# Fitting a nanobody to the protease Prp

The target, ribosomal processing cysteine protease Prp from Aminomonas paucivorans, presents a chemically mixed site. A helix bearing acidic, polar and greasy side chains lies beside strands that offer hydrophobic groups and an arginine. A binder must cover the nonpolar surface without leaving buried charges unpaired. Nothing here is measured: all structures and outcomes are computed predictions.

Target sequence: MTSVRLFLEAGELVGLEAQGHAGFAPRGRDIVCAAVSVLVQTLELGMEDVIREPSLRIQCDPRKALRRVIWKRSDDPRVTALGETIRLALKAVAEAHPKQVCIVEVERDEANS

Starting nanobody: DVQLQASGGGSVQAGGSLRLSCVASQNVVDGFSVGWYRQVPGSQRERVALIVLAAIDYAGSVEGRFTISRDNAKNSIYLQMNNLKPEDSAVYYCRANSPGLYWGQGTQVTVSS

The predicted pose of the binder on its target:
């Protein structure tokens, strides 16, 4: 089971937290975990290396199989488009594989991070 | 406890070459992405060269002069830097992003005109 918590502010993605093996490298035997892992790391790639969003924070605890990616709500339309794309893709994977992926959306106040 | 040890920095005259090495204590260089970043004091760390799966991408300022490579058998990432310029002077950091987020301690590169 892979758990993904999507953090929203006013309906816009401002981060996520993945727990389970899919939050890290693909295991090679579980294509669903690999798909989630690639989507999470693609979000990181876009935010860090393409957009260079200065508020981006990536936090990892490999012992707990935990990876958290958060940023402050932004006026940059590239951030909004990337976030919405990854959110929709993750929800599609979870809908197709509900026994393997659990997604919860959490509305957050950015000041509480 | 994964450690990345960056080395190979030093002082060189403009036009010279250096080869940076980054050795991991465990096999973390065979993940989603590995790369080299650099930072001058007072600035954000910037991407220099990145391997994403099998694809390679370079910052425009170093393309044609720098070559990134990966040797999974040696748990190592390399950066060959040719035709060095004073603006290449920085602390260079290696990174691997899977299964956790791992940064090397940095190695100083100083290019004098």
């Amino acid at each position: 089971m892979t758990s993904v918590r999507l953090f929203l502010e006013a309906g816009e993605l401002v981060g996520l937290e993945a727990q389970g093996h899919a939050g890290f490298a693909p295991r090679g035997r579980d294509i669903v975990c690999a798909a989630v892992s690639v989507l999470v790391q693609t979000l990181e790639l876009g935010m860090e290396d393409v957009i260079r969003e200065p508020s981006l924070r990536i936090q990892c605890d490999p012992r707990k199989a935990l990876r958290r990616v958060i940023w402050k709500r932004s006026d940059d339309p590239r951030v909004t488009a990337l976030g919405e794309t990854i959110r929709l893709a993750l929800k599609a994977v979870a809908e197709a594989h509900p026994k393997q992926v659990c997604i919860v959306e959490v509305e957050r106040d950015e000041a509480n991070s | 406890d994964v450690q990345l040890q960056a080395s190979g920095g030093g002082s060189v005259q403009a036009g010279g070459s250096l080869r940076l090495s980054c050795v991991a204590s465990q096999n973390v260089v065979d993940g989603f992405s590995v790369g080299w970043y650099r930072q001058v004091p007072g600035s954000q760390r910037e991407r220099v060269a990145l391997i994403v799966l099998a694809a390679i991408d370079y910052a425009g300022s170093v393309e044609g002069r720098f070559t990134i490579s990966r040797d999974n058998a040696k748990n190592s990432i390399y950066l060959q830097m040719n035709n060095l310029k004073p603006e290449d002077s920085a602390v260079y950091y290696c990174r691997a992003n899977s299964p956790g987020l791992y940064w090397g301690q940095g190695t100083q590169v100083t290019v004098s005109s």

Numbering runs sequentially along each chain, not by an antibody scheme. Each candidate alters the incumbent, the best design so far, and every change is in the binder.

## 1. L50Y/Y102M

L50, in CDR2, grazes target L45 and D49, while Y102, in CDR3, brushes target P62. Per the model, L50Y/Y102M probably impairs recognition of the target. No reliable pose emerges. Tyrosine may crowd the helix, or methionine may replace a useful ring poorly. The starting design stays.

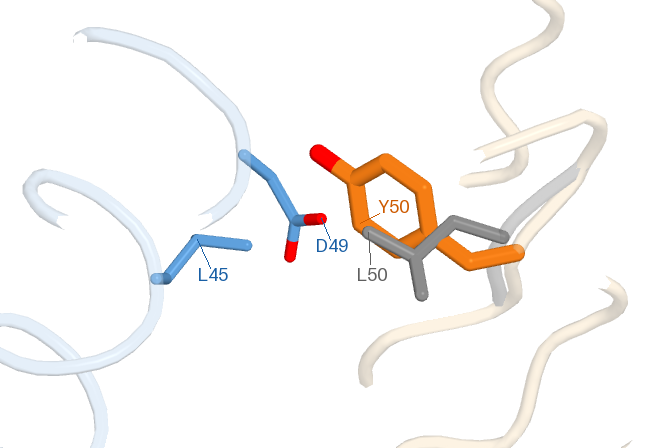
L50Y, laid onto the incumbent's pose near target L45 and D49, with the old side chain gray, the new one orange and target residues blue. Throughout, dashed lines are the polar contacts of just the one model drawn; the discussion ignores those that don't recur across predictions.

## 2. L50P/S98I

L50 lies lightly against the helix, and S98, in CDR3, skims target F24, A25 and Q41. The takeaway for L50P/S98I is that predicted binding deteriorates sharply. The model cannot place this candidate with confidence. Proline may distort the binder's strand, and branched isoleucine may not fit where serine does.

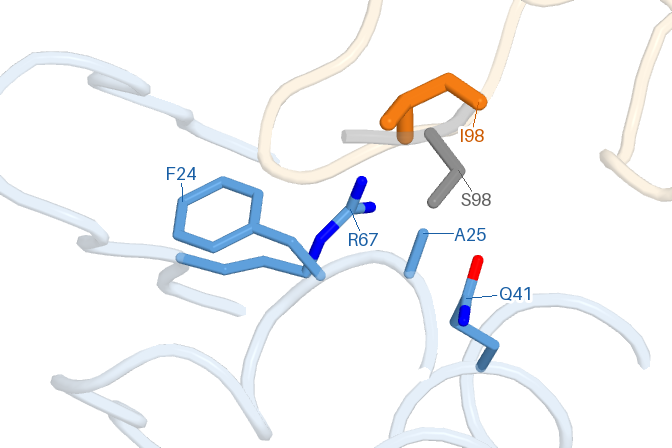
S98I, laid onto the incumbent's pose near target F24, A25, Q41 and R67.

## 3. V52I/P99A

V52, in CDR2, rests on target L45. P99, in CDR3, packs against target F24 and makes a backbone hydrogen bond to target R67. Against the incumbent, the V52I/P99A variant is predicted to bind tighter, and it takes over.

I52 still covers L45, while A99 makes only glancing contacts. Binder N97 trades its backbone bond to R67 for side-chain bonds to target E44 and R67, and the S98 backbone now bonds to R67. Removing proline may let the loop settle, though the larger isoleucine could also contribute.

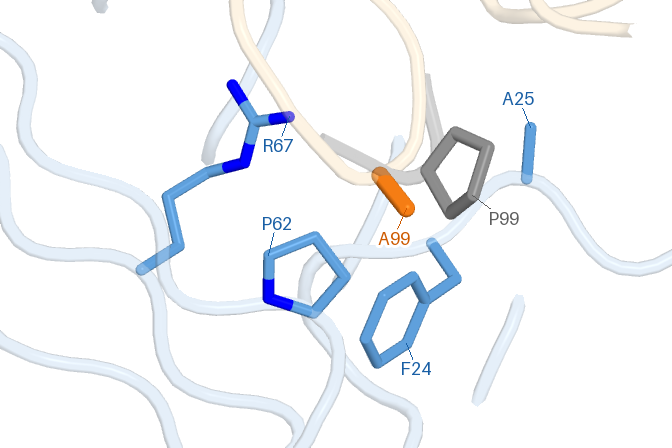
P99A with target F24, A25, P62 and R67.

## 4. D57N/S98A

D57, in CDR2, has no lasting target contact, and S98 holds target R67 through its backbone. With D57N/S98A, computed binding moves downward, so neither change is kept.

N57 remains free of the target, and A98 retains the bond. Binder F32 shifts from target Q41 to F24, I52 reaches Q41, and binder R47 forms a salt bridge with target D49. These mixed shifts do not explain the loss.

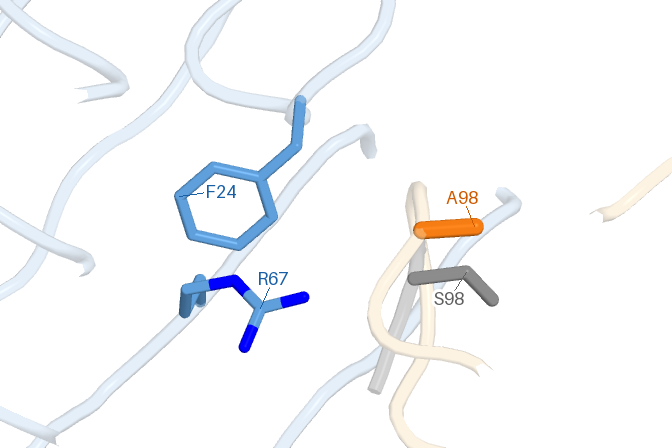
S98A with target F24 and R67.

## 5. G100D/Y102W

In CDR3, G100 grazes target C60, P62 and R67, and Y102 brushes P62. Owing to G100D/Y102W, the modelled complex weakens greatly, and no dependable pose remains. Aspartate may be costly to strip of water beside C60 and P62, or tryptophan may be too large.

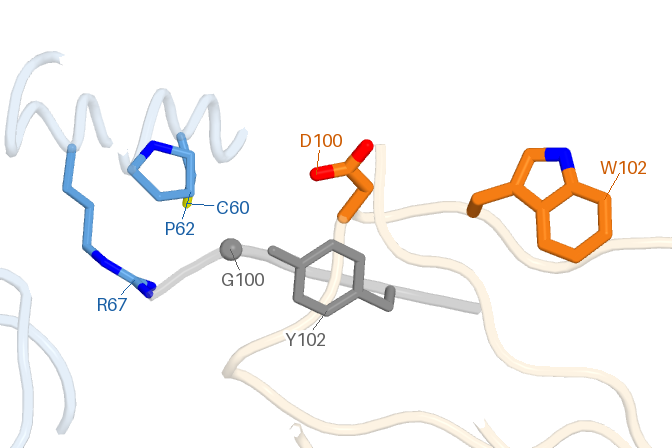
G100D/Y102W, laid onto the incumbent's pose near target C60, P62 and R67.

## 6. F32I/A99L

F32, in CDR1, packs against target Q41, while A99 lightly touches target F24, C60, P62 and R67. With F32I/A99L in place, the binder is predicted to fall far short of the incumbent. Its placement is uncertain. Both new residues are hydrophobic, so shape may be the problem: isoleucine lacks the ring's flat face, and leucine adds bulk.

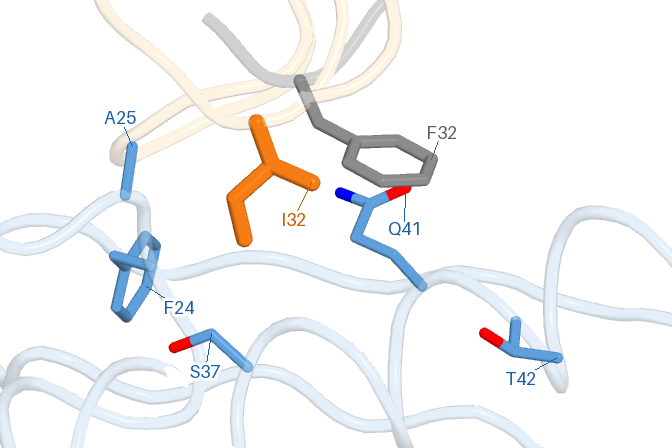
F32I with target F24, A25, S37, Q41 and T42.

## 7. F32D/R95L/L101Y

F32 covers target Q41. In CDR3, R95 forms salt bridges with target E48 and D49, and L101 rests on target I58. Per the model, F32D/R95L/L101Y probably impairs recognition severely, leaving no credible pose. Removing a positive charge and adding a negative one should suit an acidic helix poorly, although tyrosine could also crowd I58.

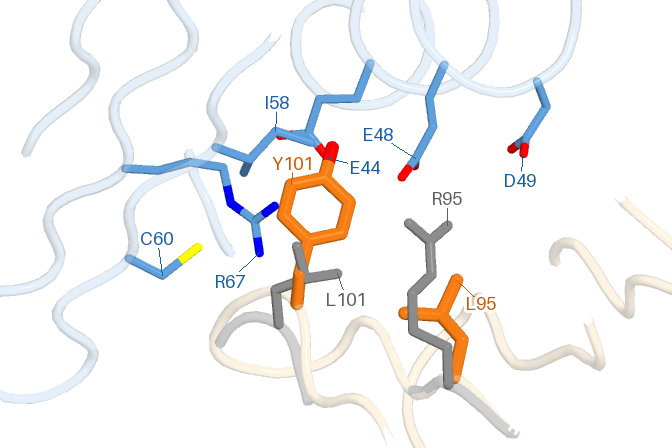
R95L and L101Y, laid onto the incumbent's pose near target E48, D49, I58 and C60.

## 8. F32S/G100I/L101N

F32 and L101 pack on target Q41 and I58, respectively, and G100 skims target C60, P62 and R67. For F32S/G100I/L101N, expected binding deteriorates steeply. The model finds no settled arrangement. Two hydrophobic contacts give way to small polar groups while glycine gains bulk, and any of these could be responsible.

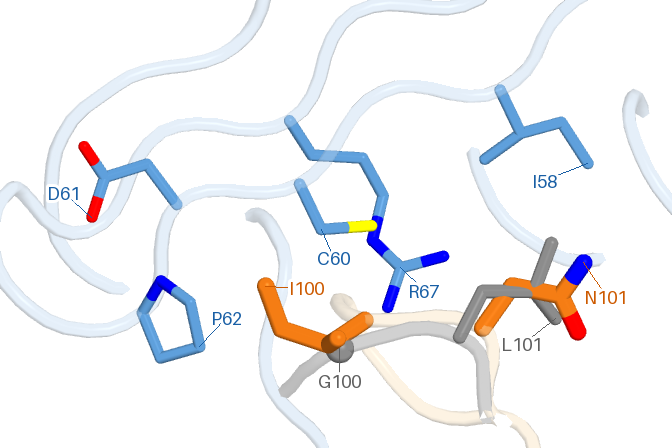
G100I and L101N, laid onto the incumbent's pose near target I58, C60, P62 and R67.

## 9. A99D/L101I

A99 sits loosely among target F24, C60, P62 and R67, and L101 covers target I58. The A99D/L101I variant and the incumbent are predicted to bind about equally, so the incumbent stays.

I101 packs on both I58 and C60, while D99 only grazes P62 and R67, forming no salt bridge. Isoleucine plausibly preserves the hydrophobic role of leucine.

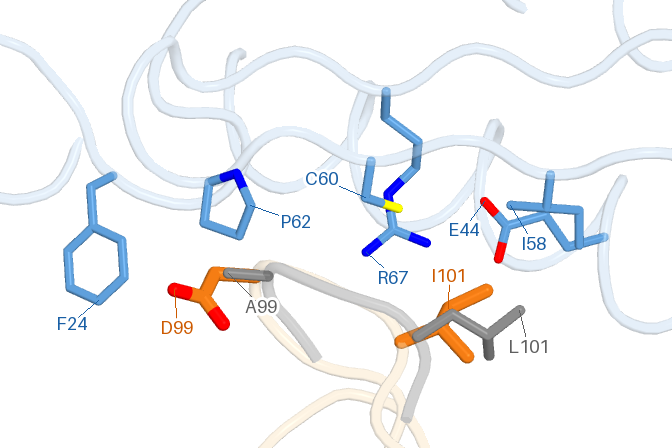
A99D/L101I with target F24, I58, C60, P62 and R67.

## 10. I56P/S98A

I56, in CDR2, makes no persistent target contact, while the S98 backbone bonds to target R67. For I56P/S98A, the direction of predicted binding is upward, and both changes are carried forward.

P56 stays clear of the target and A98 keeps the bond, so contacts do not explain the gain. Proline may stiffen CDR2 usefully. S98A also appears in candidate 4 with the opposite result, which suggests that the accompanying change matters.

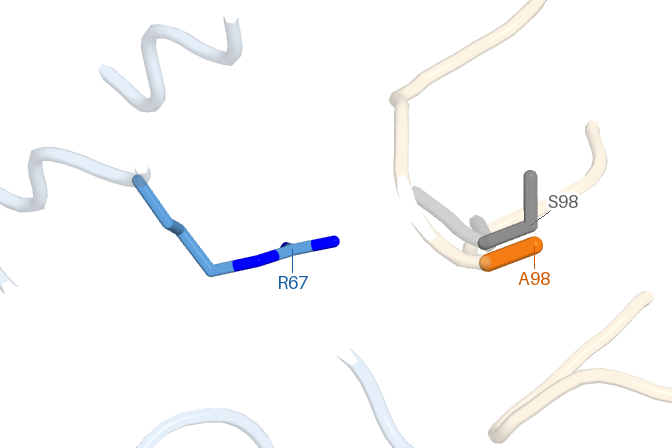
S98A with target R67.

## 11. F32S/N97Y

In this incumbent, F32 packs on target Q41 and L45, and N97, in CDR3, hydrogen-bonds to target Q41, E44 and R67. Owing to F32S/N97Y, the computed complex weakens drastically and has no trustworthy pose. Serine cannot cover the same surface, and tyrosine is unlikely to reproduce the bonds of a compact amide that both donates and accepts.

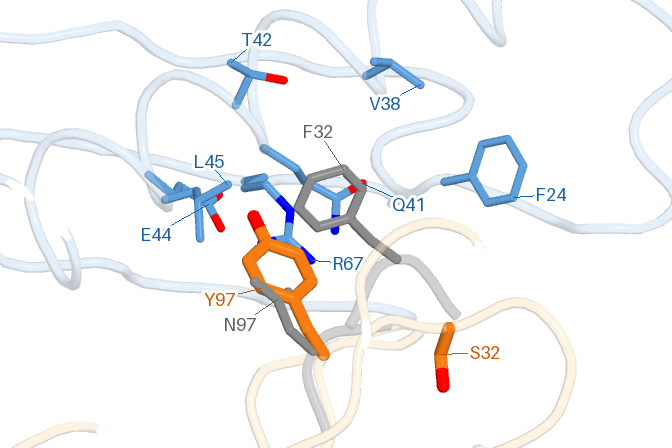
F32S/N97Y, laid onto the incumbent's pose near target Q41, E44, L45 and R67.

## 12. A55F/A99D

A55, in CDR2, has no stable target contact, and the A99 backbone bonds to target R67. With A55F/A99D in place, the modelled binder appears to match the incumbent, which is retained.

F55 finds no partner. D99 packs on target P62 in place of the backbone bond, and binder N97 loses its bond to target Q41. The gain and losses may cancel.

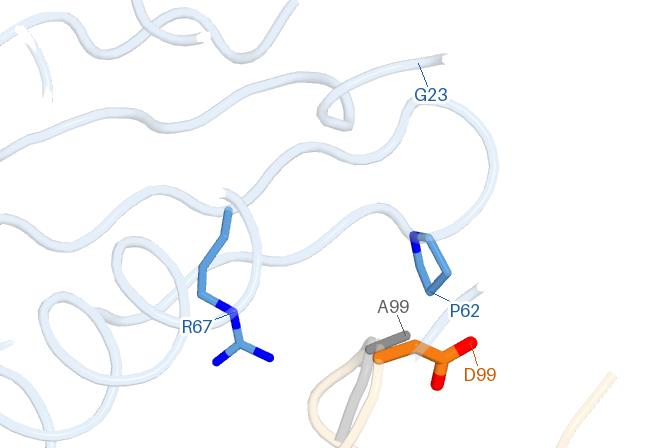
A99D with target G23, P62 and R67.

## 13. A55F/A99D/G100A

A55 lies off the interface, A99 bonds to target R67, and G100 skims target C60, P62 and R67. Per the model, A55F/A99D/G100A probably leaves recognition about as it is, and the incumbent stands.

F55 again has no steady contact and D99 only brushes the target, but A100 packs on C60 and P62. Comparison with candidate 12 suggests that this methyl group fits without bringing a clear gain.

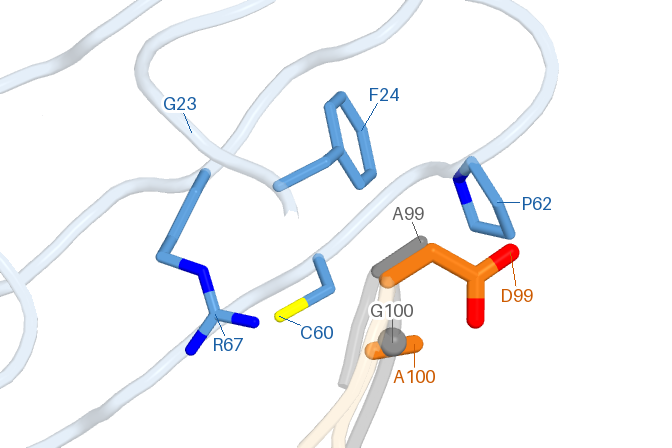
A99D and G100A with target G23, F24, C60, P62 and R67.

## 14. N97T/A98R

N97 links target Q41, E44 and R67, and the A98 backbone also holds R67. The takeaway for N97T/A98R is a large deterioration in predicted binding. No convincing pose results. Threonine may be too short to span the polar network, and arginine brings bulk and positive charge close to R67.

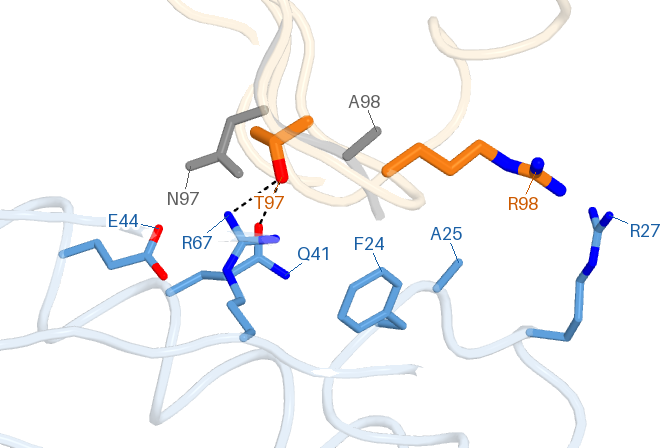
N97T/A98R with target F24, R27, Q41, E44 and R67.

## 15. A98W/G100E

A98 bonds through its backbone to target R67, and G100 grazes target C60, P62 and R67. The A98W/G100E variant is expected to bind far more weakly than the incumbent, and the model cannot seat it reliably. Large side chains at these positions may keep the loop backbone from approaching R67.

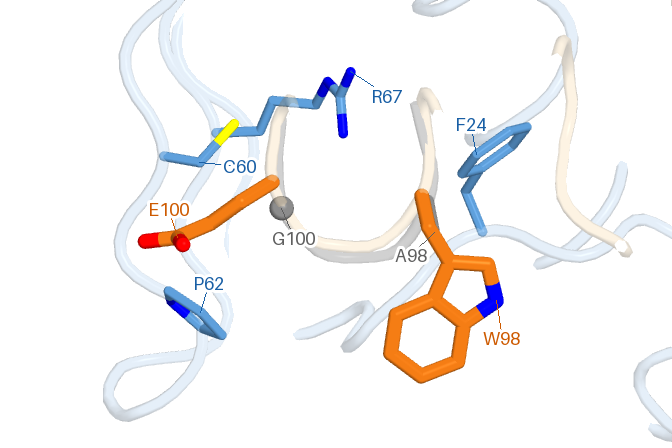
A98W/G100E with target F24, C60, P62 and R67.

## 16. A54G/A99D/G100A

A54, in CDR2, has no sustained target contact. A99 bonds to target R67, and G100 lightly touches target C60, P62 and R67. With A54G/A99D/G100A, predicted binding moves upward, and this candidate becomes the incumbent.

D99 packs on P62, A100 packs on C60 and P62, and binder framework Q44 gains a backbone hydrogen bond to target R52. G54 stays off the target. Candidate 13 has the same CDR3 changes without a gain, so glycine's flexibility at 54, or the absence of F55, may matter.

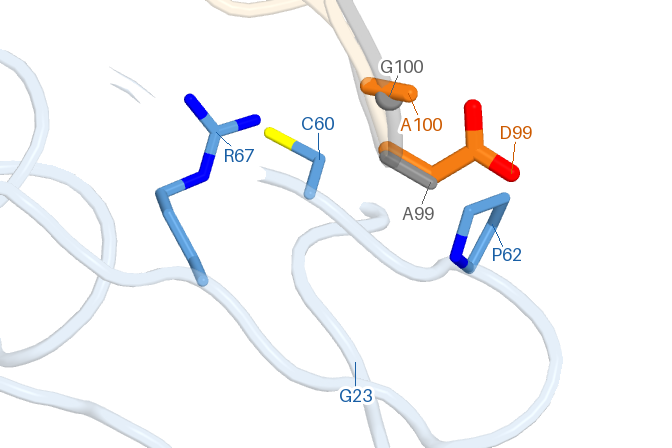
A99D and G100A with target G23, C60, P62 and R67.

## What the target asks of a binder

Candidate 16 is the best design overall, with a confidently modelled interface and predicted binding far better than at the start. It carries V52I, A54G, I56P, S98A, P99D and G100A.

Final nanobody: DVQLQASGGGSVQAGGSLRLSCVASQNVVDGFSVGWYRQVPGSQRERVALIILGAPDYAGSVEGRFTISRDNAKNSIYLQMNNLKPEDSAVYYCRANADALYWGQGTQVTVSS

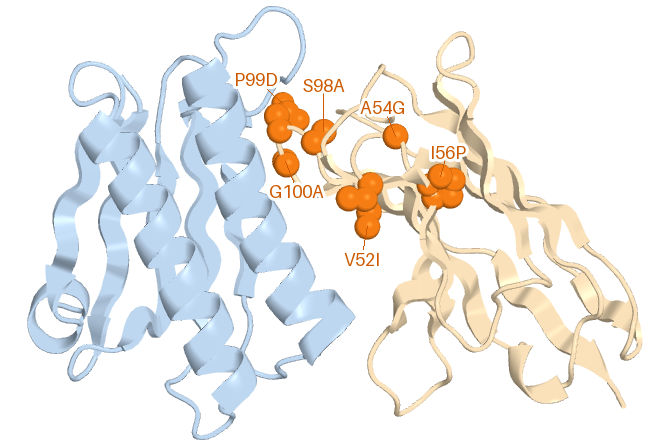
The whole final complex, with the target pale blue, the binder pale orange and side chains that differ from the start as orange spheres.

Along the helix, the predictions favor an aromatic F32 over target Q41 and L45, an aliphatic residue at binder 52 against L45, and a positive R95 facing target E48. In the framework, Y37 and R47 meet target D49, while Q44 and R45 make backbone bonds to target R52.

In CDR3, they favor the N97 amide between target Q41, E44 and R67, and a small residue at 98 whose backbone can reach R67. Position 99 accepts alanine or aspartate, position 100 glycine or alanine beside target C60 and P62, and position 101 leucine or isoleucine on target I58.

The predictions discourage replacing F32, R95 or N97, placing bulky or charged residues at 98 or 100, and the substitutions tried at 50 and 102. Because every candidate combines changes, these warnings are inferences about individual positions.